# Shaping an antibody against a bacterial Pathogenicity locus protein

The target is a bacterial protein annotated as Pathogenicity locus, or possibly one domain of it. The binder is an antibody Fv.

Target sequence: MVQSTTTFETIPGIGPNLAQDLQELGFTEASELRGQDPERMFEDLCQLRGQRVDRCVLYAFRCAVYFVSNESHEAELLRWWNWKDRAL

Starting design: VH: QVQLQQSGPRLVRPSQTLSLTCAISGDSLTAHYYDWSWIRQSPSRGLEWLGRTFYIGEWYNEYAVSVKSRITVNPDTSRNQFTLQLNSVTPEDTALYYCARMTYNPDVEPDSYWGQGTLVTVSS VL: QSALTQPASVSGSPGQSITISCTGTSSNIGDYNHVTWYQQHPDKAPKVLLYYVNKRASGVSSRFSGSKSGNTASLTISGLQAEDQADYHCSSVAGDTAVVFGGGTKLTVL

Modelled complex:
């Protein structure tokens, strides 16, 4: 699939590197994140890399799943760093 | 090649609204991955982030708690510019005001595209 | 008064190494890897030196390095040069304020 990082460009907290990570996890468009488990996504990424990934990526994944799973959003929950201690 | 050009008054009286404009060239206000922030600097408080606007399919704003009851940041895509409005100013709002392109994403390299700065004095 | 605490001033001689600290809390530094360091020469806007604690911005000399331990981030400048005389600011994320800055450090080179 010839997908650029722009496939995920509407998701807060997802830049070019995290968009590449999502593509390597098998996602091809933002809507596919709906209902996904960000903890599983993070675990899968760590396995794919063969090493520990920065936990801020997990926080960004939580934010991303929240964003795509809801039609309206609270501003505080678009701040990816606010997902350190929050669950979906 | 990205340039941010500021304009606005340098003297504002207490209780009035401080209004500044930042015009952008070399990039679009709706550019992905970046936000458009206002920051001020004073000797007593140093650098202080005030707020931002950013576009990710629709417009969002975020404001620092210290000013959020008095601040508005508005994008104007037709002029490729964004504004700061800070209501009910006091002498404590005297500072050097900057606009800047920053990033709200954790995996984007921040850059150093800041406006030239506007020293605003709040005085009667 | 600043959310992040930096020393007000640091001095060093050409060729020496110096370190500038930036101390916050778990909620802005300790639990994240998102510290940015800025260099600001007189009458100029700040420019990014380091981001994500220890990554150098494009074009920044390898003499600048960063680290974090607990709630304290550090900027180290090795091989100090006269042109390094400037103000240095740190920043990070914070829950109720998206960006917080340190109070700034004035570096003086003999």
């Amino acid at each position: 699939m010839v997908q650029s990082t722009t496939t995920f460009e509407t998701i807060p907290g997802i830049g070019p590197n995290l968009a590449q990570d999502l593509q390597e996890l098998g996602f091809t468009e933002a809507s596919e994140l709906r209902g996904q488990d960000p903890e599983r996504m993070f675990e899968d990424l760590c396995q794919l890399r063969g090493q520990r990934v920065d936990r801020c990526v997990l926080y960004a994944f939580r934010c991303a799943v929240y964003f795509v799973s809801n039609e309206s959003h609270e501003a505080e929950l678009l701040r990816w760093w606010n997902w350190k201690d929050r669950a979906l | 090649q990205v340039q941010l050009q500021q304009s606005g008054p340098r003297l504002v009286r207490p209780s009035q609204t401080l209004s500044l404009t930042c015009a952008i060239s070399g990039d679009s206000l709706t550019a992905h991955y970046y936000d458009w922030s206002w920051i001020r600097q004073s000797p007593s408080r140093g650098l202080e982030w005030l707020g931002r606007t950013f576009y990710i399919g629709e417009w969002y704003n975020e404001y620092a708690v210290s000013v959020k009851s008095r601040i508005t940041v508005n994008p104007d895509t037709s002029r490729n510019q964004f504004t700061l409005q800070l209501n009910s100013v006091t002498p404590e709002d005297t500072a050097l005001y900057y606009c800047a392109r920053m990033t709200y994403n954790p995996d984007v390299e921040p850059d150093s595209y800041w406006g030239q700065g506007t020293l605003v004095t709040v005085s009667s | 008064q600043s959310a992040l605490t930096q020393p007000a001033s640091v001095s060093g001689s050409p060729g020496q190494s110096i370190t500038i600290s930036c101390t916050g809390t778990s909620s802005n530094i300790g639990d994240y890897n998102h510290v940015t360091w800025y260099q600001q020469h007189p009458d100029k806007a700040p420019k990014v030196l380091l981001y994500y604690v220890n990554k150098r911005a494009s074009g920044v000399s390898s003499r600048f390095s960063g680290s974090k331990s607990g709630n304290t981030a550090s900027l180290t400048i090795s091989g100090l040069q006269a042109e390094d005389q400037a103000d240095y600011h740190c920043s990070s994320v914070a829950g109720d304020t998206a960006v917080v800055f340190g109070g700034g450090t004035k570096l003086t080179v003999l």

The target site combines helices and loops, including a glycine-rich stretch from Pro12 to Gly15, a patch around Asp54 and Cys56, and a segment carrying Arg79, Trp80 and Trp81.

All structures and binding outcomes here are computed, and none has been measured. Numbering runs sequentially along each chain, without an antibody scheme. Binder residues are labelled heavy-chain or light-chain, and unlabelled residues are the target's. Each variant is compared with the parent sequence, the best design so far.

## 1. CDRs H1, H2, L1 and L3

Q: Heavy-chain Tyr33 rests on Gly15 and Pro16, and heavy-chain Arg52 grazes Trp81. Light-chain Asn33 hydrogen-bonds to Asp54, and light-chain Ala98 touches Trp81. After heavy-chain Y33I/R52K with light-chain N33V/A98L, does predicted binding go down?

A: Yes, sharply. No reliable complex emerges. Valine cannot keep the hydrogen bond to Asp54, but any of these mutations could be responsible.

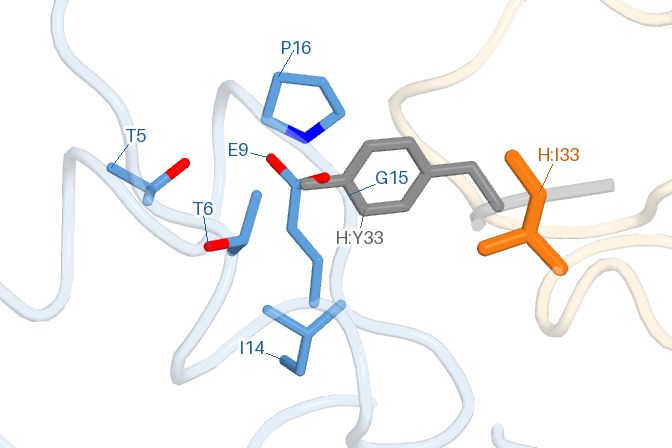
Heavy-chain Y33I near Glu9, Gly15 and Pro16, with the old side chain gray, the new one orange and target residues blue. Dashes in these pictures mark polar contacts in a single prediction; the text counts only contacts that most of the models share.

## 2. CDR L3

Q: The light-chain Ala94 backbone hydrogen-bonds to Trp81, while light-chain Asp96 brushes Arg79. Does light-chain A94E/D96S help or harm predicted binding?

A: Neither, really, so the parent sequence stays. The glutamate finds no lasting partner, while the serine's backbone bonds to Arg79 and Asn82. Lost heavy-chain bonds to Glu9 and Gly13 may offset that gain.

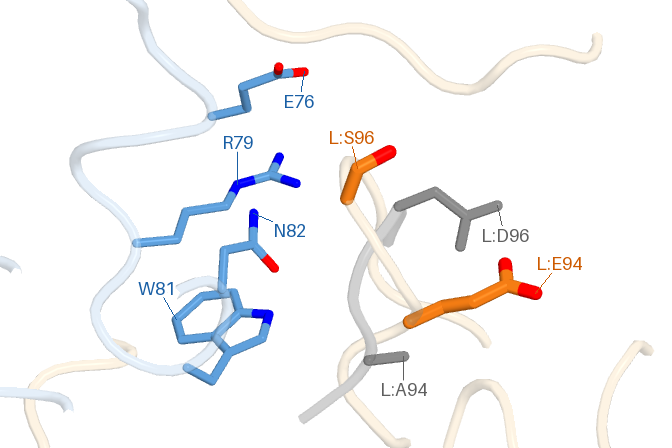
Light-chain A94E/D96S beside Glu76, Arg79, Trp81 and Asn82.

## 3. CDR H3

Q: Heavy-chain Val108 only just reaches Gly15 and Pro16. Is V108I predicted to be affinity-enhancing, affinity-reducing or neutral?

A: Neutral, and it is not kept. Isoleucine settles against both residues, but one extra carbon probably buries too little surface to matter.

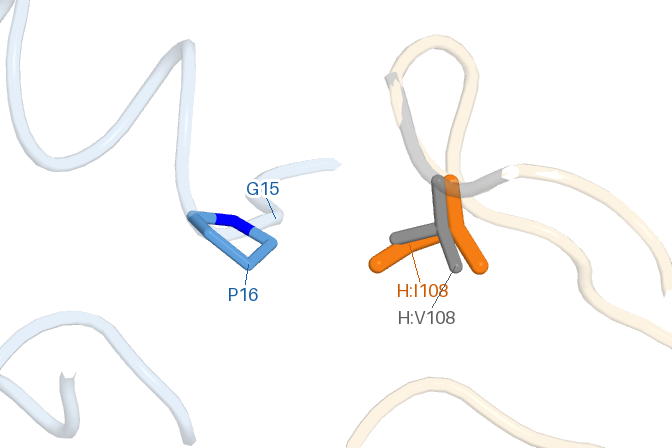
Heavy-chain V108I beside Gly15 and Pro16.

## 4. CDRs H3 and L3

Q: Heavy-chain Asn105 hydrogen-bonds to the Gly13 backbone, and light-chain Asp96 skims Arg79. Would heavy-chain N105D with light-chain D96S help or hurt the modelled interaction?

A: Hurt. Aspartate keeps the Gly13 bond, serine makes no stable contact, and heavy-chain Tyr33 leaves Gly15 and Pro16. A negative charge may sit poorly near this loop's carbonyl oxygens, though its effect is not isolated.

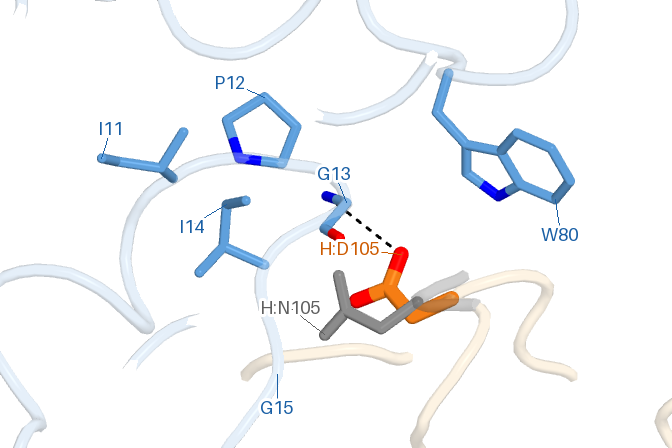
Heavy-chain N105D near Pro12, Gly13, Ile14 and Trp80.

## 5. CDRs H2 and H3

Q: Heavy-chain Glu58 has no regular target partner, and heavy-chain Asn105 bonds to Gly13. Which direction does predicted binding move with E58H/N105K?

A: Nowhere; it stays about flat, and the parent sequence remains. Histidine grazes Glu71, while lysine lies along Gly13 and Ile14 and bonds to the Ile14 backbone. Heavy-chain His32 loses Glu9, perhaps cancelling the benefit.

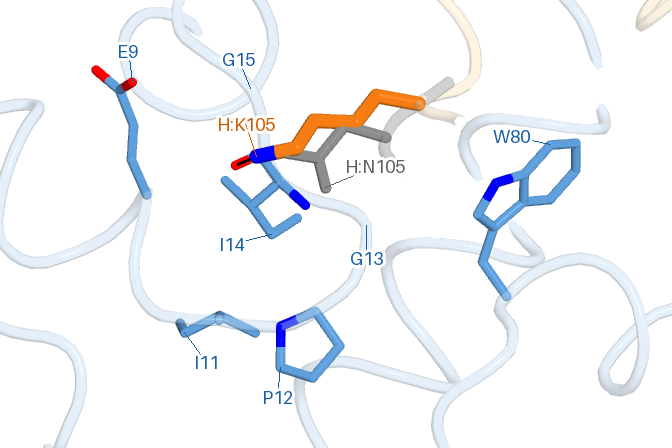
Heavy-chain N105K near Glu9, Gly13 and Ile14.

## 6. CDRs H1, H2, H3 and L3

Q: Heavy-chain Tyr33 touches Gly15 and Pro16, heavy-chain Ile56 meets Pro12 and Phe67, and heavy-chain Pro106 lies against Gly13 and Trp80. The light-chain Ala94 backbone bonds to Trp81. Is predicted binding worse or better with heavy-chain Y33N/I56Q/P106F and light-chain A94E?

A: Better, and this becomes the parent sequence. Phenylalanine nestles among Leu18, Cys56, Val57 and Trp80, and asparagine bonds to the Glu9 and Ile14 backbones. Glutamine retains only Pro12, and glutamate brushes Trp81. Filling a hydrophobic pocket and pairing exposed backbone groups are plausible gains, but no mutation can take the credit alone.

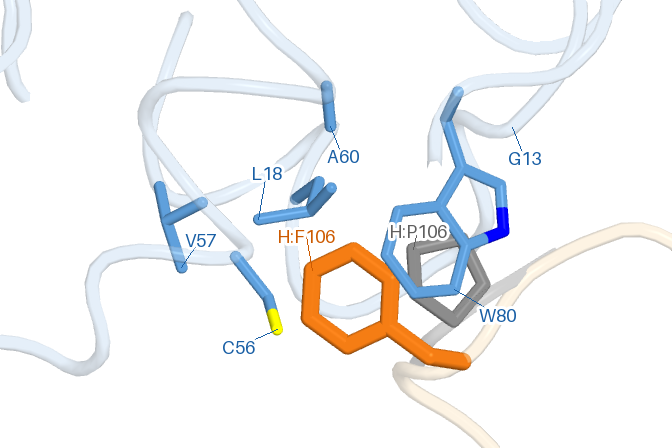
Heavy-chain P106F among Leu18, Cys56, Val57 and Trp80.

## 7. CDRs H1 and H2

Q: Heavy-chain Asn33 now bonds to Glu9 and Ile14, and heavy-chain Arg52 sits near the similarly charged Arg79. After N33T/R52K, does predicted binding go down?

A: Yes, it goes down. Threonine merely grazes Glu9 and Thr10, probably lacking the reach of asparagine's amide. Lysine leaves a positive charge beside Arg79.

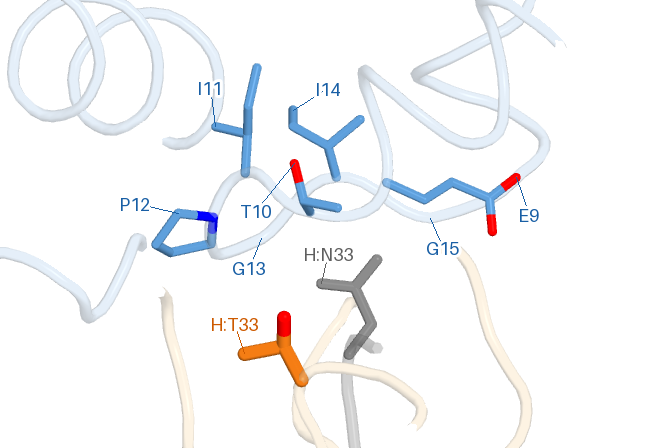
Heavy-chain N33T beside Glu9, Thr10 and Ile14.

## 8. CDRs H3 and L3

Q: Heavy-chain Phe106 occupies the hydrophobic pocket, and light-chain Asp96 now forms a salt bridge with Arg79. Does heavy-chain F106Y with light-chain D96P help or harm predicted binding?

A: Neither, really, and the pair is dropped. Tyrosine keeps the pocket contacts and adds a bond to Asp54. Proline trades the salt bridge for contact with Glu76 and a backbone bond to Asn82. Light-chain Tyr32 loses Cys56 and Tyr59, so gains and losses may balance.

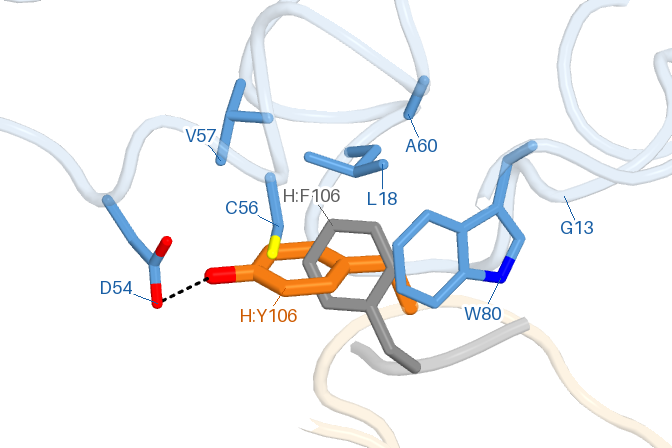
Heavy-chain F106Y among Leu18, Asp54, Val57 and Trp80.

## 9. CDRs H2, H3 and L1

Q: Heavy-chain Gln56 touches Pro12, heavy-chain Tyr60 meets His73 and Leu78, and the heavy-chain Asp107 backbone bonds to Asn17. Light-chain Asn33 bonds to Asp54. Is heavy-chain Q56S/Y60I/D107Y with light-chain N33H expected to enhance affinity, reduce it or be neutral?

A: It greatly reduces predicted affinity. The antibody has no dependable placement, so the cause is uncertain. Bulky rings may fit poorly where two small polar residues sat.

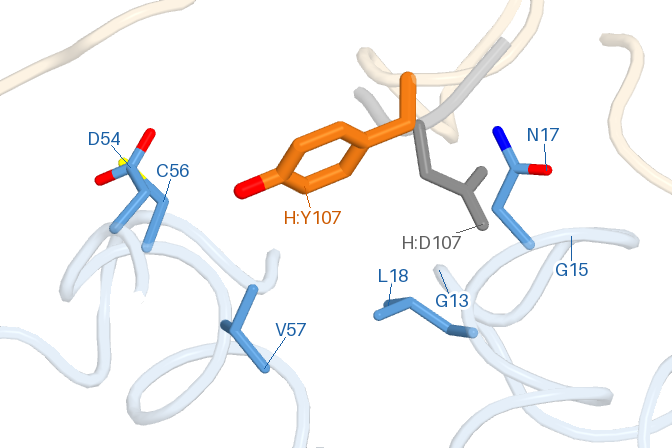
Heavy-chain D107Y, laid onto the parent sequence's pose, near Gly15, Asn17 and Leu18.

## 10. CDRs H2 and L3

Q: Heavy-chain Gln56 rests on Pro12, and light-chain Asp96 pairs with Arg79. Would heavy-chain Q56W with light-chain D96W help or hurt the modelled interaction?

A: Hurt. The heavy-chain tryptophan covers Thr10, Ile11, Pro12, Phe67 and Leu78, and the light-chain one reaches Glu76, Asn82 and Arg86. However, the aspartate's salt bridge goes, as does the light-chain Gly95 bond to Arg79. The large rings may gain surface by disturbing their neighbours.

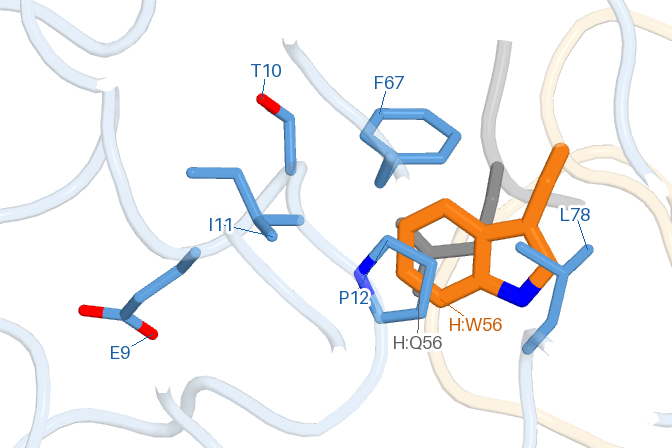
Heavy-chain Q56W near Pro12, Phe67 and Leu78.

## 11. CDR L3

Q: Light-chain Val93 lies against Trp81. Which direction does predicted binding move with V93P?

A: Downward. Proline still touches Trp81, but light-chain Ala98 no longer does. Proline restricts the backbone and removes its amide hydrogen, which may distort this loop.

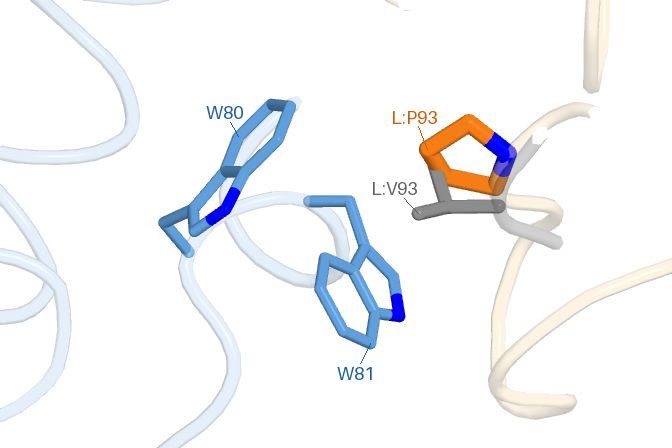
Light-chain V93P beside Trp80 and Trp81.

## 12. CDRs H3 and L2

Q: The heavy-chain Asp107 backbone bonds to Asn17, and light-chain Tyr52 bonds to Asp54. Is predicted binding worse or better with heavy-chain D107L and light-chain Y52K?

A: Far worse, with no trustworthy complex to inspect. Asn17 lies near the start of a helix, where free backbone amides generally favor aspartate over leucine. That would also fit variant 9, although neither variant isolates this position.

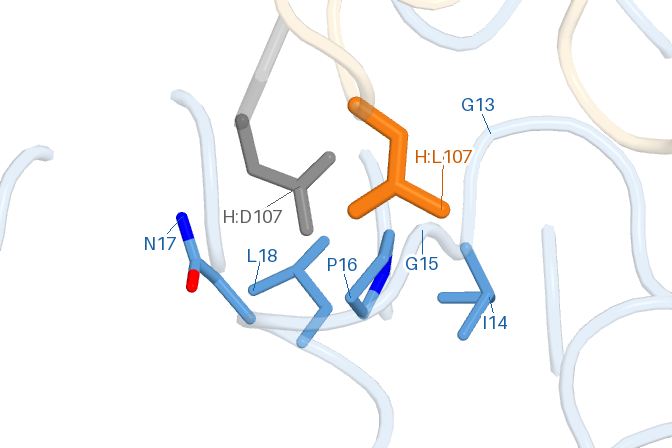
Heavy-chain D107L, laid onto the parent sequence's pose, near Pro16, Asn17 and Leu18.

## 13. CDRs H2 and L1

Q: Heavy-chain Tyr60 contacts His73 and Leu78. Light-chain Tyr32 touches Cys56, Tyr59, Trp80, Trp81 and Lys84 and bonds to the Trp81 backbone. After heavy-chain Y60L with light-chain Y32R, does predicted binding go down?

A: Yes, steeply, and no convincing bound arrangement appears. Arginine probably suits that largely aromatic patch poorly, especially beside Lys84, but losing the heavy-chain ring may also matter.

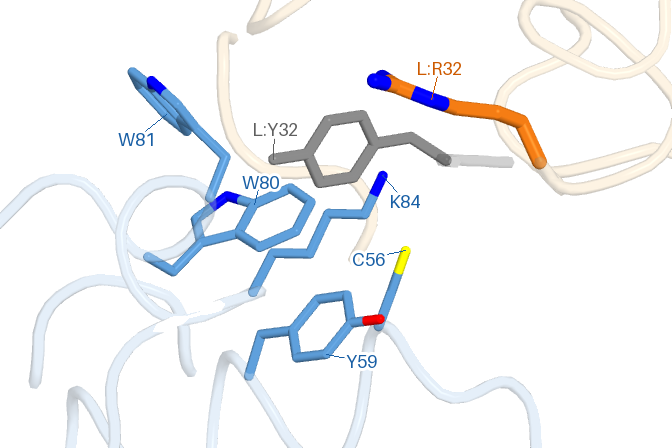
Light-chain Y32R among Cys56, Tyr59, Trp80, Trp81 and Lys84.

## 14. CDR L3

Q: Light-chain Asp96 pairs with Arg79, and light-chain Thr97 skims Arg79 and Trp81. Does D96S/T97Y help or harm predicted binding?

A: It helps, giving a new parent sequence. Serine hydrogen-bonds to Glu76 and, through its backbone, to Trp81 and Asn82, while tyrosine only brushes Trp81. A neutral residue may approach Glu76 more easily than aspartate can. Yet variants 2 and 4 carried D96S without improving, so the gain may depend on the tyrosine or the changed background.

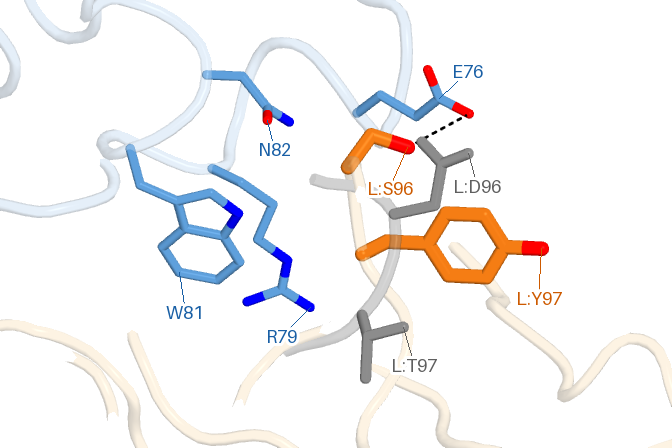
Light-chain D96S/T97Y beside Glu76, Arg79, Trp81 and Asn82.

## 15. CDR L1

Q: Light-chain His34 touches Trp80 and Trp81. Is H34F predicted to be affinity-enhancing, affinity-reducing or neutral?

A: Affinity-reducing. Phenylalanine keeps only Trp80, and light-chain Ser96 loses its backbone bond to Trp81. Histidine's smaller, polar ring may fit this space better.

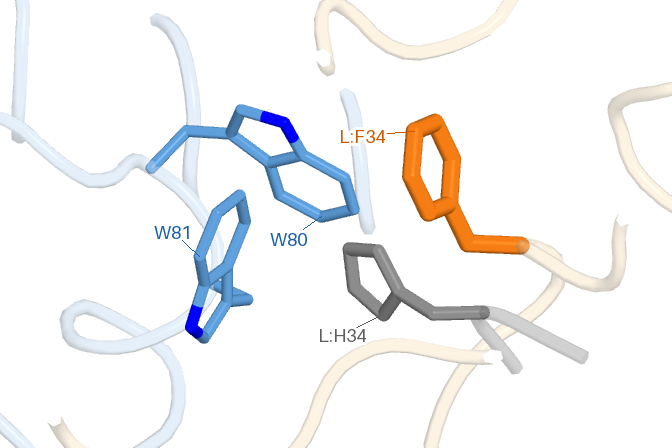
Light-chain H34F beside Trp80 and Trp81.

## 16. CDRs H2, L1 and L3

Q: Heavy-chain Gln56 touches Pro12 and Leu78, and light-chain His34 meets Trp80 and Trp81. Light-chain Ser96 bonds to Glu76, Trp81 and Asn82, and light-chain Tyr97 grazes Trp81. Would heavy-chain Q56I with light-chain H34F/S96D/Y97R help or hurt the modelled interaction?

A: Hurt. Isoleucine exchanges Leu78 for Phe67, and phenylalanine again misses Trp81. Aspartate just reaches Arg79, and arginine skims Trp81. H34F was unfavorable alone, and losing the serine's bonds may contribute.

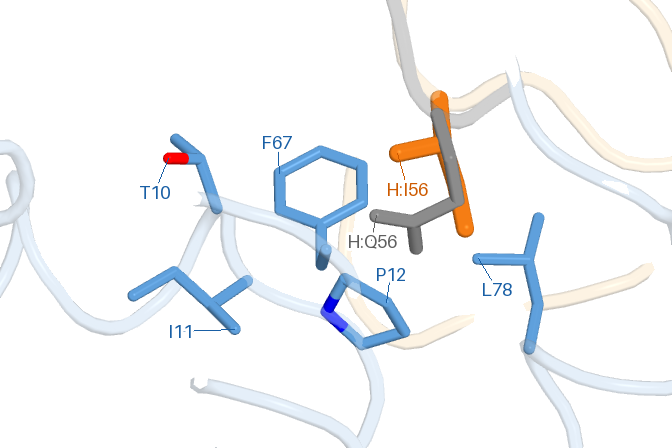
Heavy-chain Q56I near Pro12, Phe67 and Leu78.

## 17. CDRs H1, H2, H3 and L1

Q: Heavy-chain His32 touches Thr10, and heavy-chain Tyr60 covers His73, Ala75 and Leu78. Heavy-chain Tyr104 and light-chain His34 each engage Trp80 and Trp81. Which direction does predicted binding move with heavy-chain H32L/Y60H/Y104W and light-chain H34M?

A: Far downward. The replacements keep most contacts, although heavy-chain His60 misses His73 and heavy-chain Asn33 loses its hold on Ile11 through Gly13. These changes do not readily explain so large a drop.

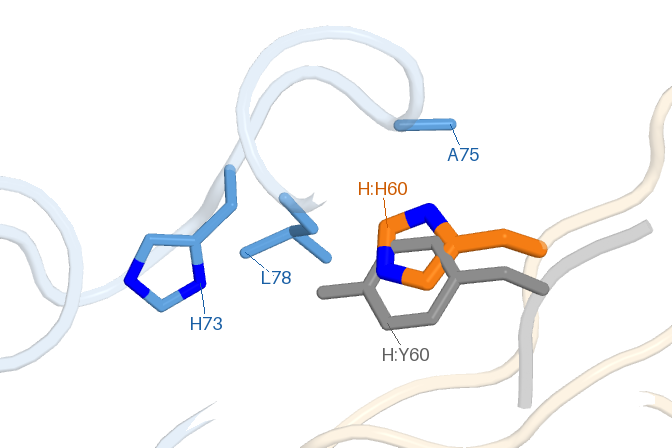
Heavy-chain Y60H beside His73, Ala75 and Leu78.

## 18. CDR H2

Q: Heavy-chain Arg52 lies close to Arg79. Is predicted binding worse or better with R52D?

A: Better, and the mutation is kept. Aspartate forms a salt bridge with Arg79, probably turning repulsion into attraction. The lysine in variants 1 and 7 had preserved the positive charge.

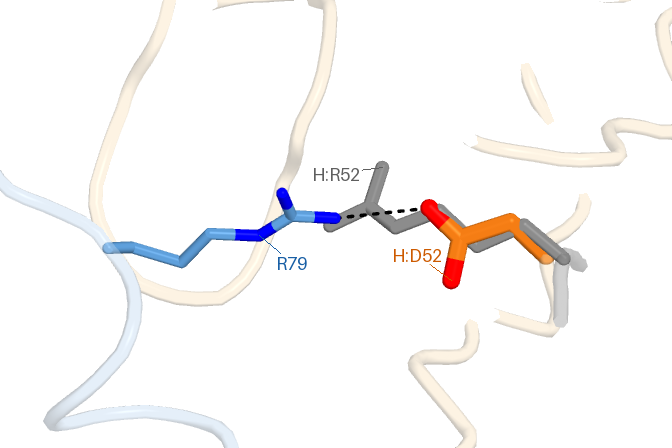
Heavy-chain R52D beside Arg79.

## What this target wants

The best design is variant 18, which carries heavy-chain Y33N/R52D/I56Q/P106F and light-chain A94E/D96S/T97Y. Its predicted binding is far better than the starting design's, and its interface is modelled with confidence.

Final design: VH: QVQLQQSGPRLVRPSQTLSLTCAISGDSLTAHNYDWSWIRQSPSRGLEWLGDTFYQGEWYNEYAVSVKSRITVNPDTSRNQFTLQLNSVTPEDTALYYCARMTYNFDVEPDSYWGQGTLVTVSS VL: QSALTQPASVSGSPGQSITISCTGTSSNIGDYNHVTWYQQHPDKAPKVLLYYVNKRASGVSSRFSGSKSGNTASLTISGLQAEDQADYHCSSVEGSYAVVFGGGTKLTVL

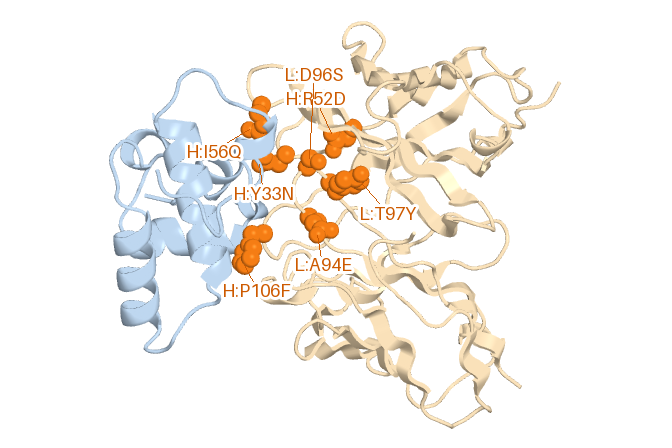
The whole final complex, with the target pale blue, the binder pale orange and side chains that differ from the start as orange spheres.

The predictions favor negative charge around Arg79, supplied by heavy-chain Asp35, Asp52 and framework Glu62. Of the retained mutations, only heavy-chain R52D shows its benefit in isolation.

They also favor an aromatic ring at heavy-chain 106, in the pocket formed by Leu18, Cys56, Val57 and Trp80. Light-chain Tyr32, His34 and Val93 join heavy-chain Tyr104 around the Trp80 and Trp81 pair, while heavy-chain Tyr60 covers His73, Ala75 and Leu78. Polar residues complete the interface: heavy-chain Asn33 and Asn105 bond to target backbone, heavy-chain Asp107 to Asn17, and light-chain Asn33 and Tyr52 to Asp54.

The predictions argue against positive charge at heavy-chain 52, proline at light-chain 93 and phenylalanine at light-chain 34. Every variant replacing heavy-chain Tyr60 or Asp107, or light-chain Tyr32, Asn33 or Tyr52, fares far worse, though always alongside other mutations. Overall, they favor matching local charge, shape and hydrogen bonding over simply adding bulk.